Editing an antibody Fv against an EthD domain-containing protein

The target is an EthD domain-containing protein from Pseudonocardiaceae. Its site is a mostly helical surface that mixes polar and hydrophobic side chains.

Target sequence: MYKWNEFLTRRADFTPEQFSEYWTNVHAPLVMSVPGVRKHAIRYVQQHNTGLVPEGVPAAPYDGVVEVWFESMETFQAIADSENWDAALKDVDNFADTSKTVVLITTEEVVYEQ

Starting design: VH: QVQLQESGPGLVKPSETLSLTCTVSGGSIKSSGHLWGWIRQPPGKGLEWIGSILPSGITLYNPSLKSRVTISVDTSKNQFSLKMNSMTAADTAVYYCARHLFFDPDDEDSAGGWSLDYWGQGTLVTVSS VL: QSALTQPPSVSGAPGQRVAISCTGSSANVGEYTAVHWYQQLPRTAPKLLIYGANKRPSGVPDRFSGSQSGTSASLVITGLQPEDEADYFCQSFDLSNLVNVFGTGTKVTVL

Computed backbone of the complex, before any changes:
């Protein structure tokens, strides 16, 4: 099982509130319209930066993190081959600076759980 | 109860700019889970979405009208507005303001997004010399 | 442009059942692109009748019902009454073009 971690920076002319508003209310429904997303994404989460940073800790230069759990790279390819995928990718430019987008694909090891 | 009321001129000359305002009462324009939209209906014809605005000022426009439409919001007055440039006789219509529901991440309510649950009474705008 | 097709008219006698179809595409009629329905009485603003394919707002009689399958939706009126004589519009959001689209409209006539 893999996790897609995509780090987003808002458009220069957007406030954090405008970024979060568009992302959740306009972009998320478009992503959910992609036939492969509902079928193959195990979990889809938007992480919205609160702006809260402990004293002495450098702030991350990102406004949000896209988190998607999926089973295999084959299932990811099936999502990317789906109808509406290109429209979903293109829409990211409407609320984020895609020149600053970075991705980290991870596997998980649970070290502790309450 | 939320109510919407359109205001503005009923007569516009060809090539001039239409300016309409919608006043929201019985609720806040900043209320969570809503967008604010403009829709028009030529006499005896169907409905056409013009565009909508989020409380933060983000707009979505009908691509067919985008080049000549501006929607704005004034949260301090609880109002949102429509400007449409270069009016022609084909733009003669009843203009409505309305409230949209946002996408709700709850499965039961997620299907209700973009529905228009409150409408103004409408105002007829005639384009004539 | 309208992307949703409706019959131009349907009719029925009082007490009868009428159905109105609304046909779209996978981009504008589906699980996250559900169809909403509006009733427009003569010379009045549209009123939300059904949302999310099949849900009734408070105050809408249960003789109005909606359903959706594939790229089509249906509004059904049972126990047709004279006051149901109106225009009916479907509407959805086209996620590919980011545009709200209305159906072509259906006039319901009570005979």
């Amino acid at each position: 099982m893999y996790k897609w971690n995509e780090f987003l920076t808002r458009r220069a002319d957007f406030t954090p509130e405008q970024f979060s508003e568009y992302w959740t209310n306009v972009h998320a429904p478009l992503v959910m319209s992609v036939p492969g997303v509902r079928k193959h994404a195990i979990r889809y989460v938007q992480q919205h930066n609160t702006g809260l940073v402990p004293e002495g800790v450098p702030a991350a230069p990102y406004d949000g993190v896209v988190e998607v759990w999926f089973e295999s790279m084959e299932t990811f390819q099936a999502i990317a081959d789906s109808e509406n995928w290109d429209a979903a990718l293109k829409d990211v430019d409407n609320f984020a600076d895609t020149s600053k987008t970075v991705v980290l694909i991870t596997t998980e090891e649970v070290v502790y759980e309450q | 109860q939320v109510q919407l009321q359109e205001s503005g001129p009923g007569l516009v000359k060809p090539s001039e700019t239409l300016s309409l305002t919608c006043t929201v009462s019985g609720g806040s324009i900043k209320s969570s889970g809503h967008l604010w939209g403009w829709i028009r209906q030529p006499p005896g014809k169907g409905l056409e979405w013009i565009g909508s605005i989020l409380p933060s000022g983000i707009t979505l426009y009908n691509p067919s009208l985008k080049s000549r439409v501006t929607i704005s919001v004034d949260t301090s007055k609880n109002q949102f507005s429509l400007k449409m440039n270069s009016m022609t006789a084909a733009d003669t219509a009843v203009y409505y303001c309305a409230r949209h529901l946002f996408f709700d991440p709850d499965d039961e309510d997620s299907a209700g997004g973009w529905s228009l649950d409150y409408w103004g009474q409408g105002t007829l705008v005639t384009v004539s010399s | 442009q309208s992307a949703l097709t409706q019959p131009p008219s349907v009719s029925g006698a009082p007490g009868q059942r009428v159905a109105i179809s609304c046909t779209g595409s996978s981009a504008n009629v589906g699980e996250y692109t559900a169809v909403h329905w509006y009733q427009q009485l003569p010379r009045t603003a549209p009123k939300l009748l059904i949302y999310g394919a099949n849900k009734r707002p408070s105050g809408v009689p249960d003789r109005f019902s909606g359903s959706q399958s594939g790229t089509s939706a249906s509004l059904v009126i049972t126990g047709l009454q004279p006051e149901d004589e109106a225009d009916y519009f479907c509407q959805s959001f086209d996620l590919s073009n980011l545009v709200n689209v209305f159906g072509t409209g259906t006039k319901v006539t009570v005979l």

All structures and outcomes here are computed rather than measured, so real binding may differ. Binder residues are marked VH or VL and numbered sequentially along each chain. The parent is the best design so far.

Round 1. VH I58 rests against target F14, Q18 and Y22, VH F103 against target P29, and VL L95 against target L30 and S33. Do VH I58->Q, VH F103->W and VL L95->M together bring about stronger binding than the parent's?

Prediction: No, modelled binding weakens greatly, and the parent stays. The variant cannot be placed reliably. Polar glutamine may suit the aromatic patch poorly, but no single edit can be blamed.

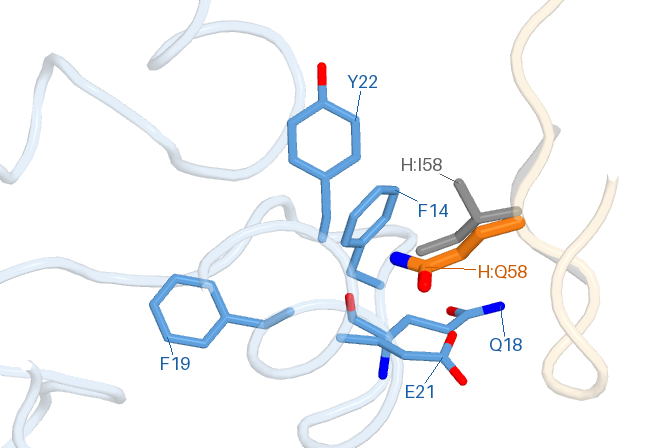
VH I58->Q overlaid on the parent's pose near target F14, Q18 and Y22, with the old side chain gray, the new one orange and target residues blue. These views use one predicted model apiece and draw its polar contacts as dashes; only those that persist from model to model count as bonds in the text.

Round 2. VH F102 lies against target N25. Which label fits VH F102->V: beneficial, detrimental or neutral?

Prediction: Beneficial, and the edit is carried forward. Valine keeps the contact, while VH W114 gains one with target V26. The smaller side chain may let neighbouring residues settle closer.

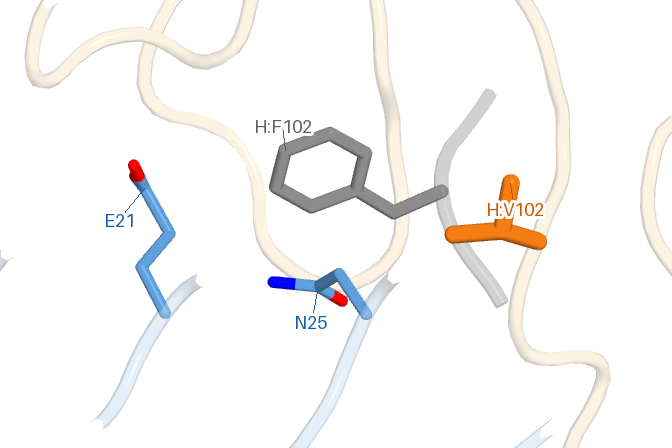
VH F102->V beside target E21 and N25.

Round 3. VH P55 only grazes target E21. Could VH P55->N give the binder a tighter hold?

Prediction: No, a looser hold is expected, and the edit is dropped. Asparagine makes a backbone hydrogen bond with target E21, and VH F103 picks up target P29. Losing proline's restraint on the loop may outweigh both gains.

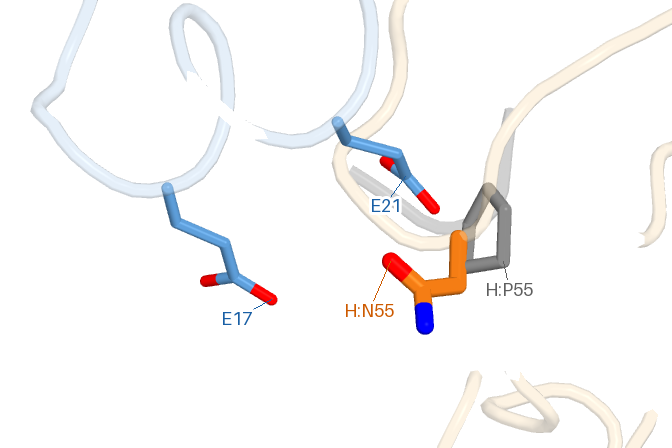
VH P55->N near target E17 and E21.

Round 4. VH G33 brushes target N25, VH I58 contacts target F14 and Q18, and VL L95 meets target L30, S33 and N84. What happens to affinity with VH G33->K, VH I58->V and VL L95->V?

Prediction: Computed affinity rises, and all three edits are kept. VH K33 has no stable contact, VH V58 keeps both partners, and VL V95 retains target L30 and N84. VH S56 now reaches target E17, and VH F103 reaches target P29 and M32. The shorter valines may allow closer seating, though the credit belongs to the set.

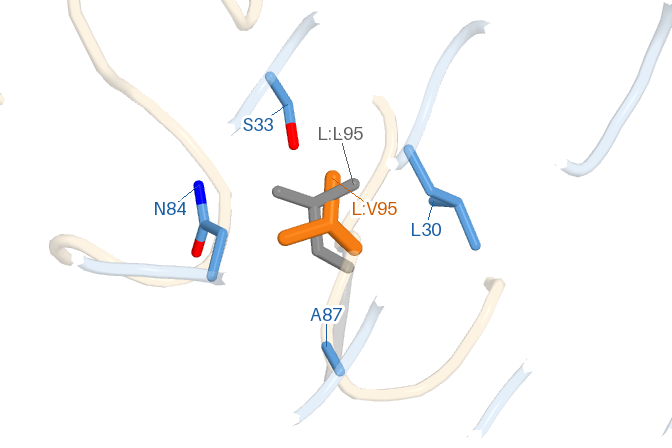
VL L95->V among target L30, S33, N84 and A87.

Round 5. VL Y32 lies across target S33, P35 and R38, VL V95 touches target L30 and N84, and VL S96 skims target A87. Would the binder bind better or worse after VL Y32->H, VL V95->L and VL S96->M?

Prediction: Much worse in the model, so the parent stands. Histidine hydrogen-bonds to target R38 but loses the other two partners, leucine shifts to target S33, and methionine meets target A87. VL F93 and VL L98 also lose target L30, so uncovering that hydrophobic side chain is a plausible cost.

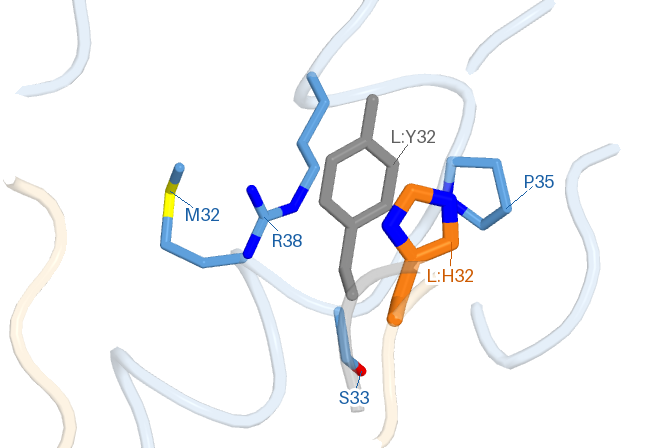
VL Y32->H near target S33, P35 and R38.

Round 6. VH S56 sits against target E17 and Q18, with backbone hydrogen bonds to target Q18 and E21 and a side-chain bond to the latter. Will the target be bound less tightly after VH S56->L?

Prediction: Yes, far less tightly by computation, and serine stays. Leucine contacts target E17 and E21 and keeps the backbone bonds, but the side-chain bond disappears. Elsewhere, VH V58 gains target Y22, and VL Y32 trades target P35 for M32. A small hydroxyl probably suits this acidic spot better than a bulky hydrocarbon.

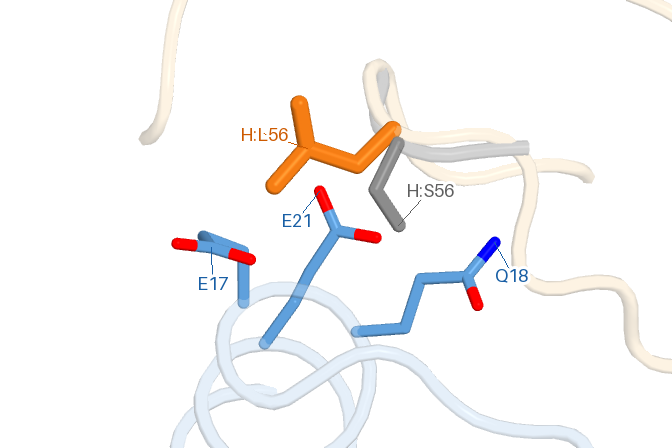
VH S56->L beside target E17, Q18 and E21.

Round 7. VH V58 contacts target F14 and Q18, VL Y32 covers target S33, P35 and R38, and VL S96 hardly reaches target A87. Do VH V58->W, VL Y32->F and VL S96->F bring about stronger binding?

Prediction: No, predicted binding weakens sharply, and none is kept. No dependable pose emerges. Crowding by two large rings or loss of the tyrosine hydroxyl could be responsible.

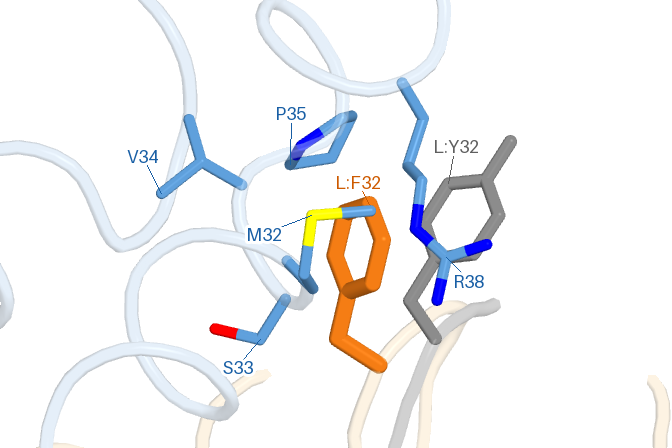
VL Y32->F overlaid on the parent's pose near target S33, P35 and R38.

Round 8. VH W114 makes only glancing contact with target N25. Is VH W114->F beneficial, detrimental or neutral?

Prediction: Beneficial, and this variant becomes the parent. Phenylalanine settles against target P29, and VH V58 gains target Y22. Aromatic faces pair well with proline, and the smaller ring seems to fit this space better.

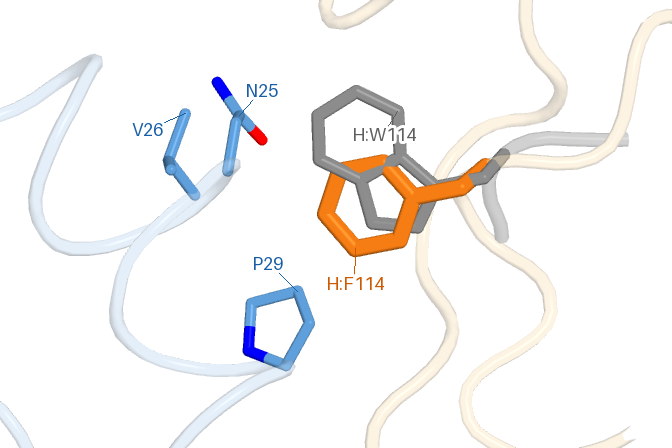
VH W114->F near target N25, V26 and P29.

Round 9. VH F114 now rests on target P29. Could VH F114->L tighten the hold?

Prediction: No, a much looser hold is expected, so phenylalanine remains. Leucine loses target P29 and only brushes target N25, as tryptophan does. Shape therefore seems to matter here beyond hydrophobicity alone.

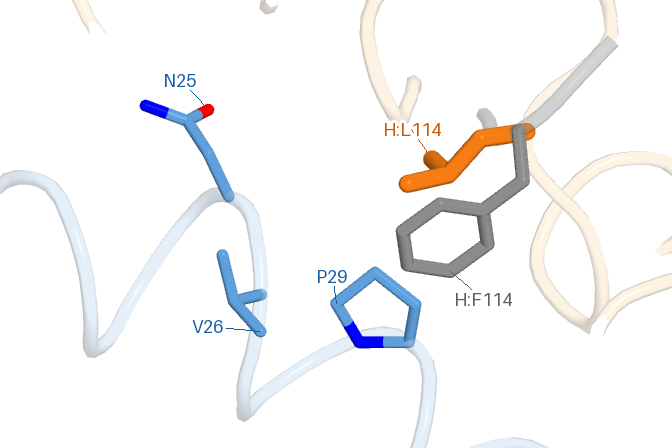
VH F114->L near target N25, V26 and P29.

Round 10. VL A53 has no lasting contact with the target. What happens to affinity when VL A53->G is introduced?

Prediction: Modelled affinity holds about steady, and the parent is unchanged. Glycine makes no stable contact either, which may explain why the methyl group matters little. VH E108 gains a backbone hydrogen bond with target R38, without evident benefit.

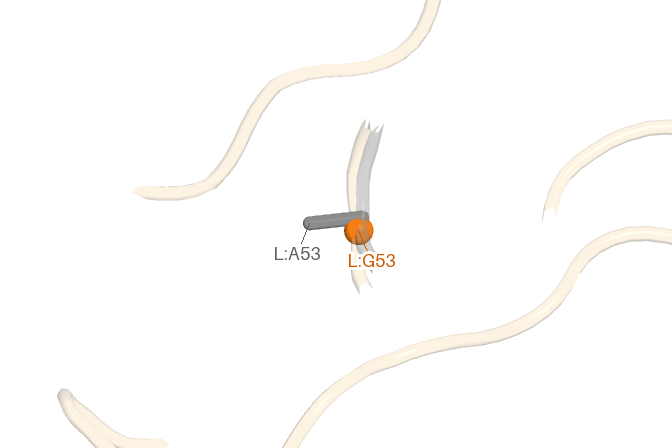
VL A53->G, with no target residue close enough to draw.

Round 11. VH L54 leans on target E21. Would the binder bind better or worse after VH L54->G?

Prediction: Neither, binding is expected to be similar, and leucine stays. Glycine scarcely reaches target E21, but VH S56 packs against that residue, and VH K33 gains a backbone hydrogen bond with target N25. These gains may offset the loss.

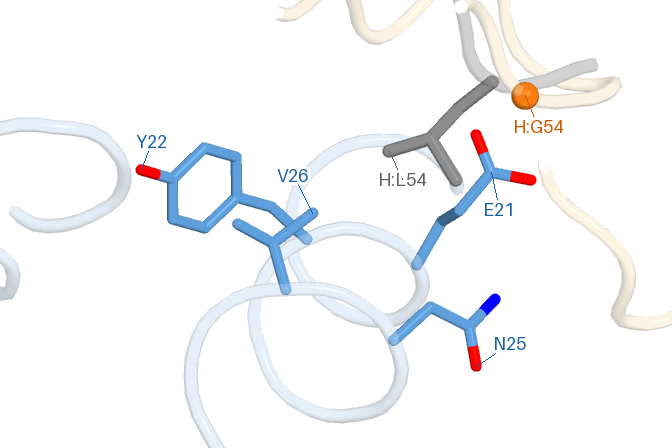
VH L54->G near target E21, Y22, N25 and V26.

Round 12. VH L60 contacts target V26, VL S26 grazes target E83 and N84, and VL Y32 spans target S33, P35 and R38. Will the target be bound less tightly after VH L60->T, VL S26->Y and VL Y32->Q?

Prediction: Yes, far less tightly in the model, and all three are discarded. Threonine loses target V26 and only skims target Y22, which VH L54 now contacts. The new tyrosine meets target E83, while glutamine keeps target S33 and P35 and hydrogen-bonds to target R38. Lost hydrophobic and aromatic packing may be the cost, though the edits cannot be separated.

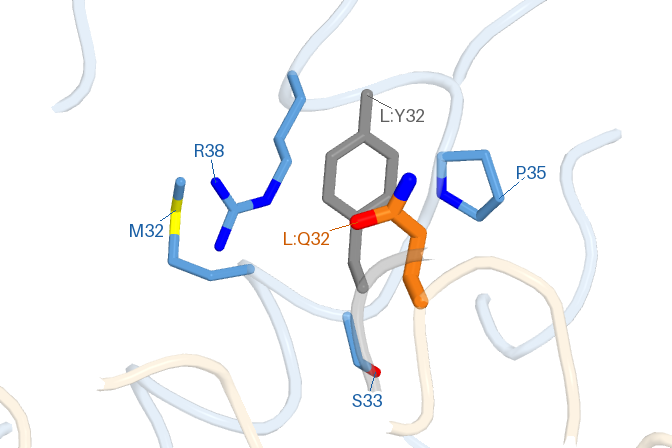
VL Y32->Q near target S33, P35 and R38.

Round 13. VH P55 still makes little contact with target E21. Does VH P55->Y bring about stronger binding than the parent's?

Prediction: No, computed binding weakens, and proline stays. Tyrosine lies against target E17 and E21, with a hydrogen bond to the first and a backbone bond to the second. These contacts do not explain the decline. As with asparagine, the loop may miss proline's rigidity.

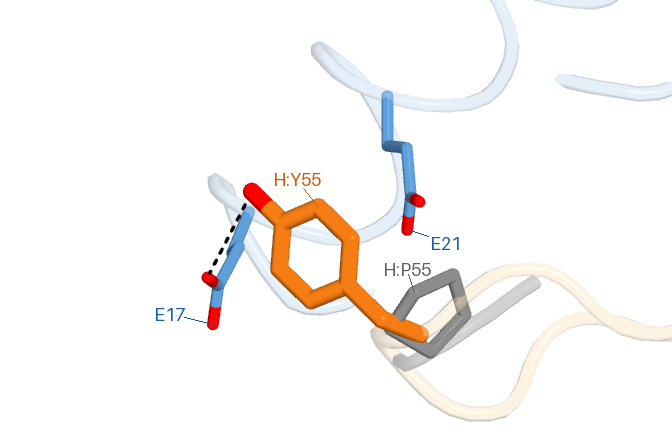
VH P55->Y near target E17 and E21.

Round 14. VH E108 lightly touches target R38. Which label fits VH E108->D: beneficial, detrimental or neutral?

Prediction: Neutral, and the parent is retained. Aspartate keeps the negative charge and forms a backbone hydrogen bond with target R38. As in round 10, that bond appears to add little.

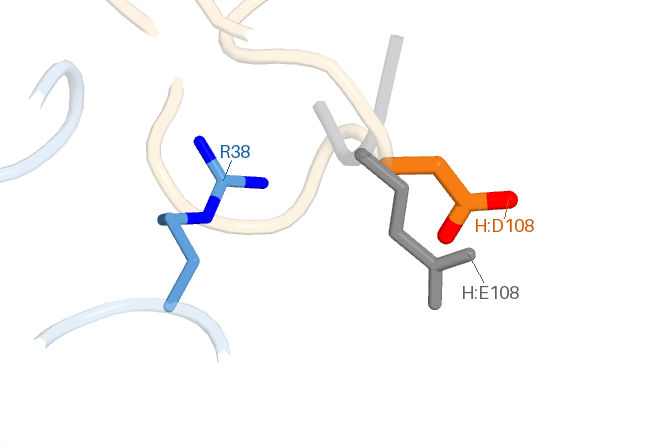
VH E108->D beside target R38.

The best design is the one from round 8, predicted to be far better than the start. It carries VH G33->K, VH I58->V, VH F102->V, VH W114->F and VL L95->V, and its interface is modelled with confidence.

Final design: VH: QVQLQESGPGLVKPSETLSLTCTVSGGSIKSSKHLWGWIRQPPGKGLEWIGSILPSGVTLYNPSLKSRVTISVDTSKNQFSLKMNSMTAADTAVYYCARHLVFDPDDEDSAGGFSLDYWGQGTLVTVSS VL: QSALTQPPSVSGAPGQRVAISCTGSSANVGEYTAVHWYQQLPRTAPKLLIYGANKRPSGVPDRFSGSQSGTSASLVITGLQPEDEADYFCQSFDVSNLVNVFGTGTKVTVL

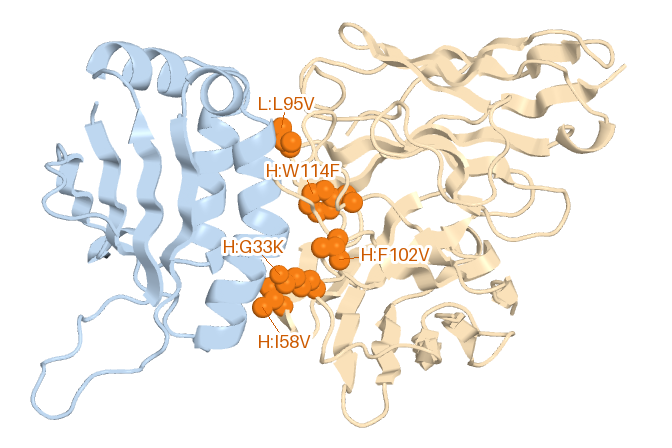
The final complex, with the target pale blue, the binder pale orange and side chains that differ from the start as orange spheres.

Against this target, the predictions favor a small hydrogen-bond donor at VH S56, facing target E17, Q18 and E21, with proline beside it at VH 55. They favor aliphatic side chains at VH V58, on target F14, Q18 and Y22, and at VH L60, on target V26. VL V95 joins VL F93 and VL L98 around target L30. Aromatic rings carry much of the rest: VH F103 and VH F114 on target P29, and VL Y32 across target S33, P35 and R38. Valine is also preferred to phenylalanine at VH 102. Single edits support the preferences at VH 55, 56, 102 and 114, while the others rest on grouped edits or modelled contacts.

The predictions tolerate glycine at VH 54 or VL 53 and aspartate at VH 108. They disfavor leucine at VH 56 or 114, asparagine or tyrosine at VH 55, and combinations that add several large rings or uncover target L30 or V26. A snug fit appears to count for more here than extra hydrogen bonds.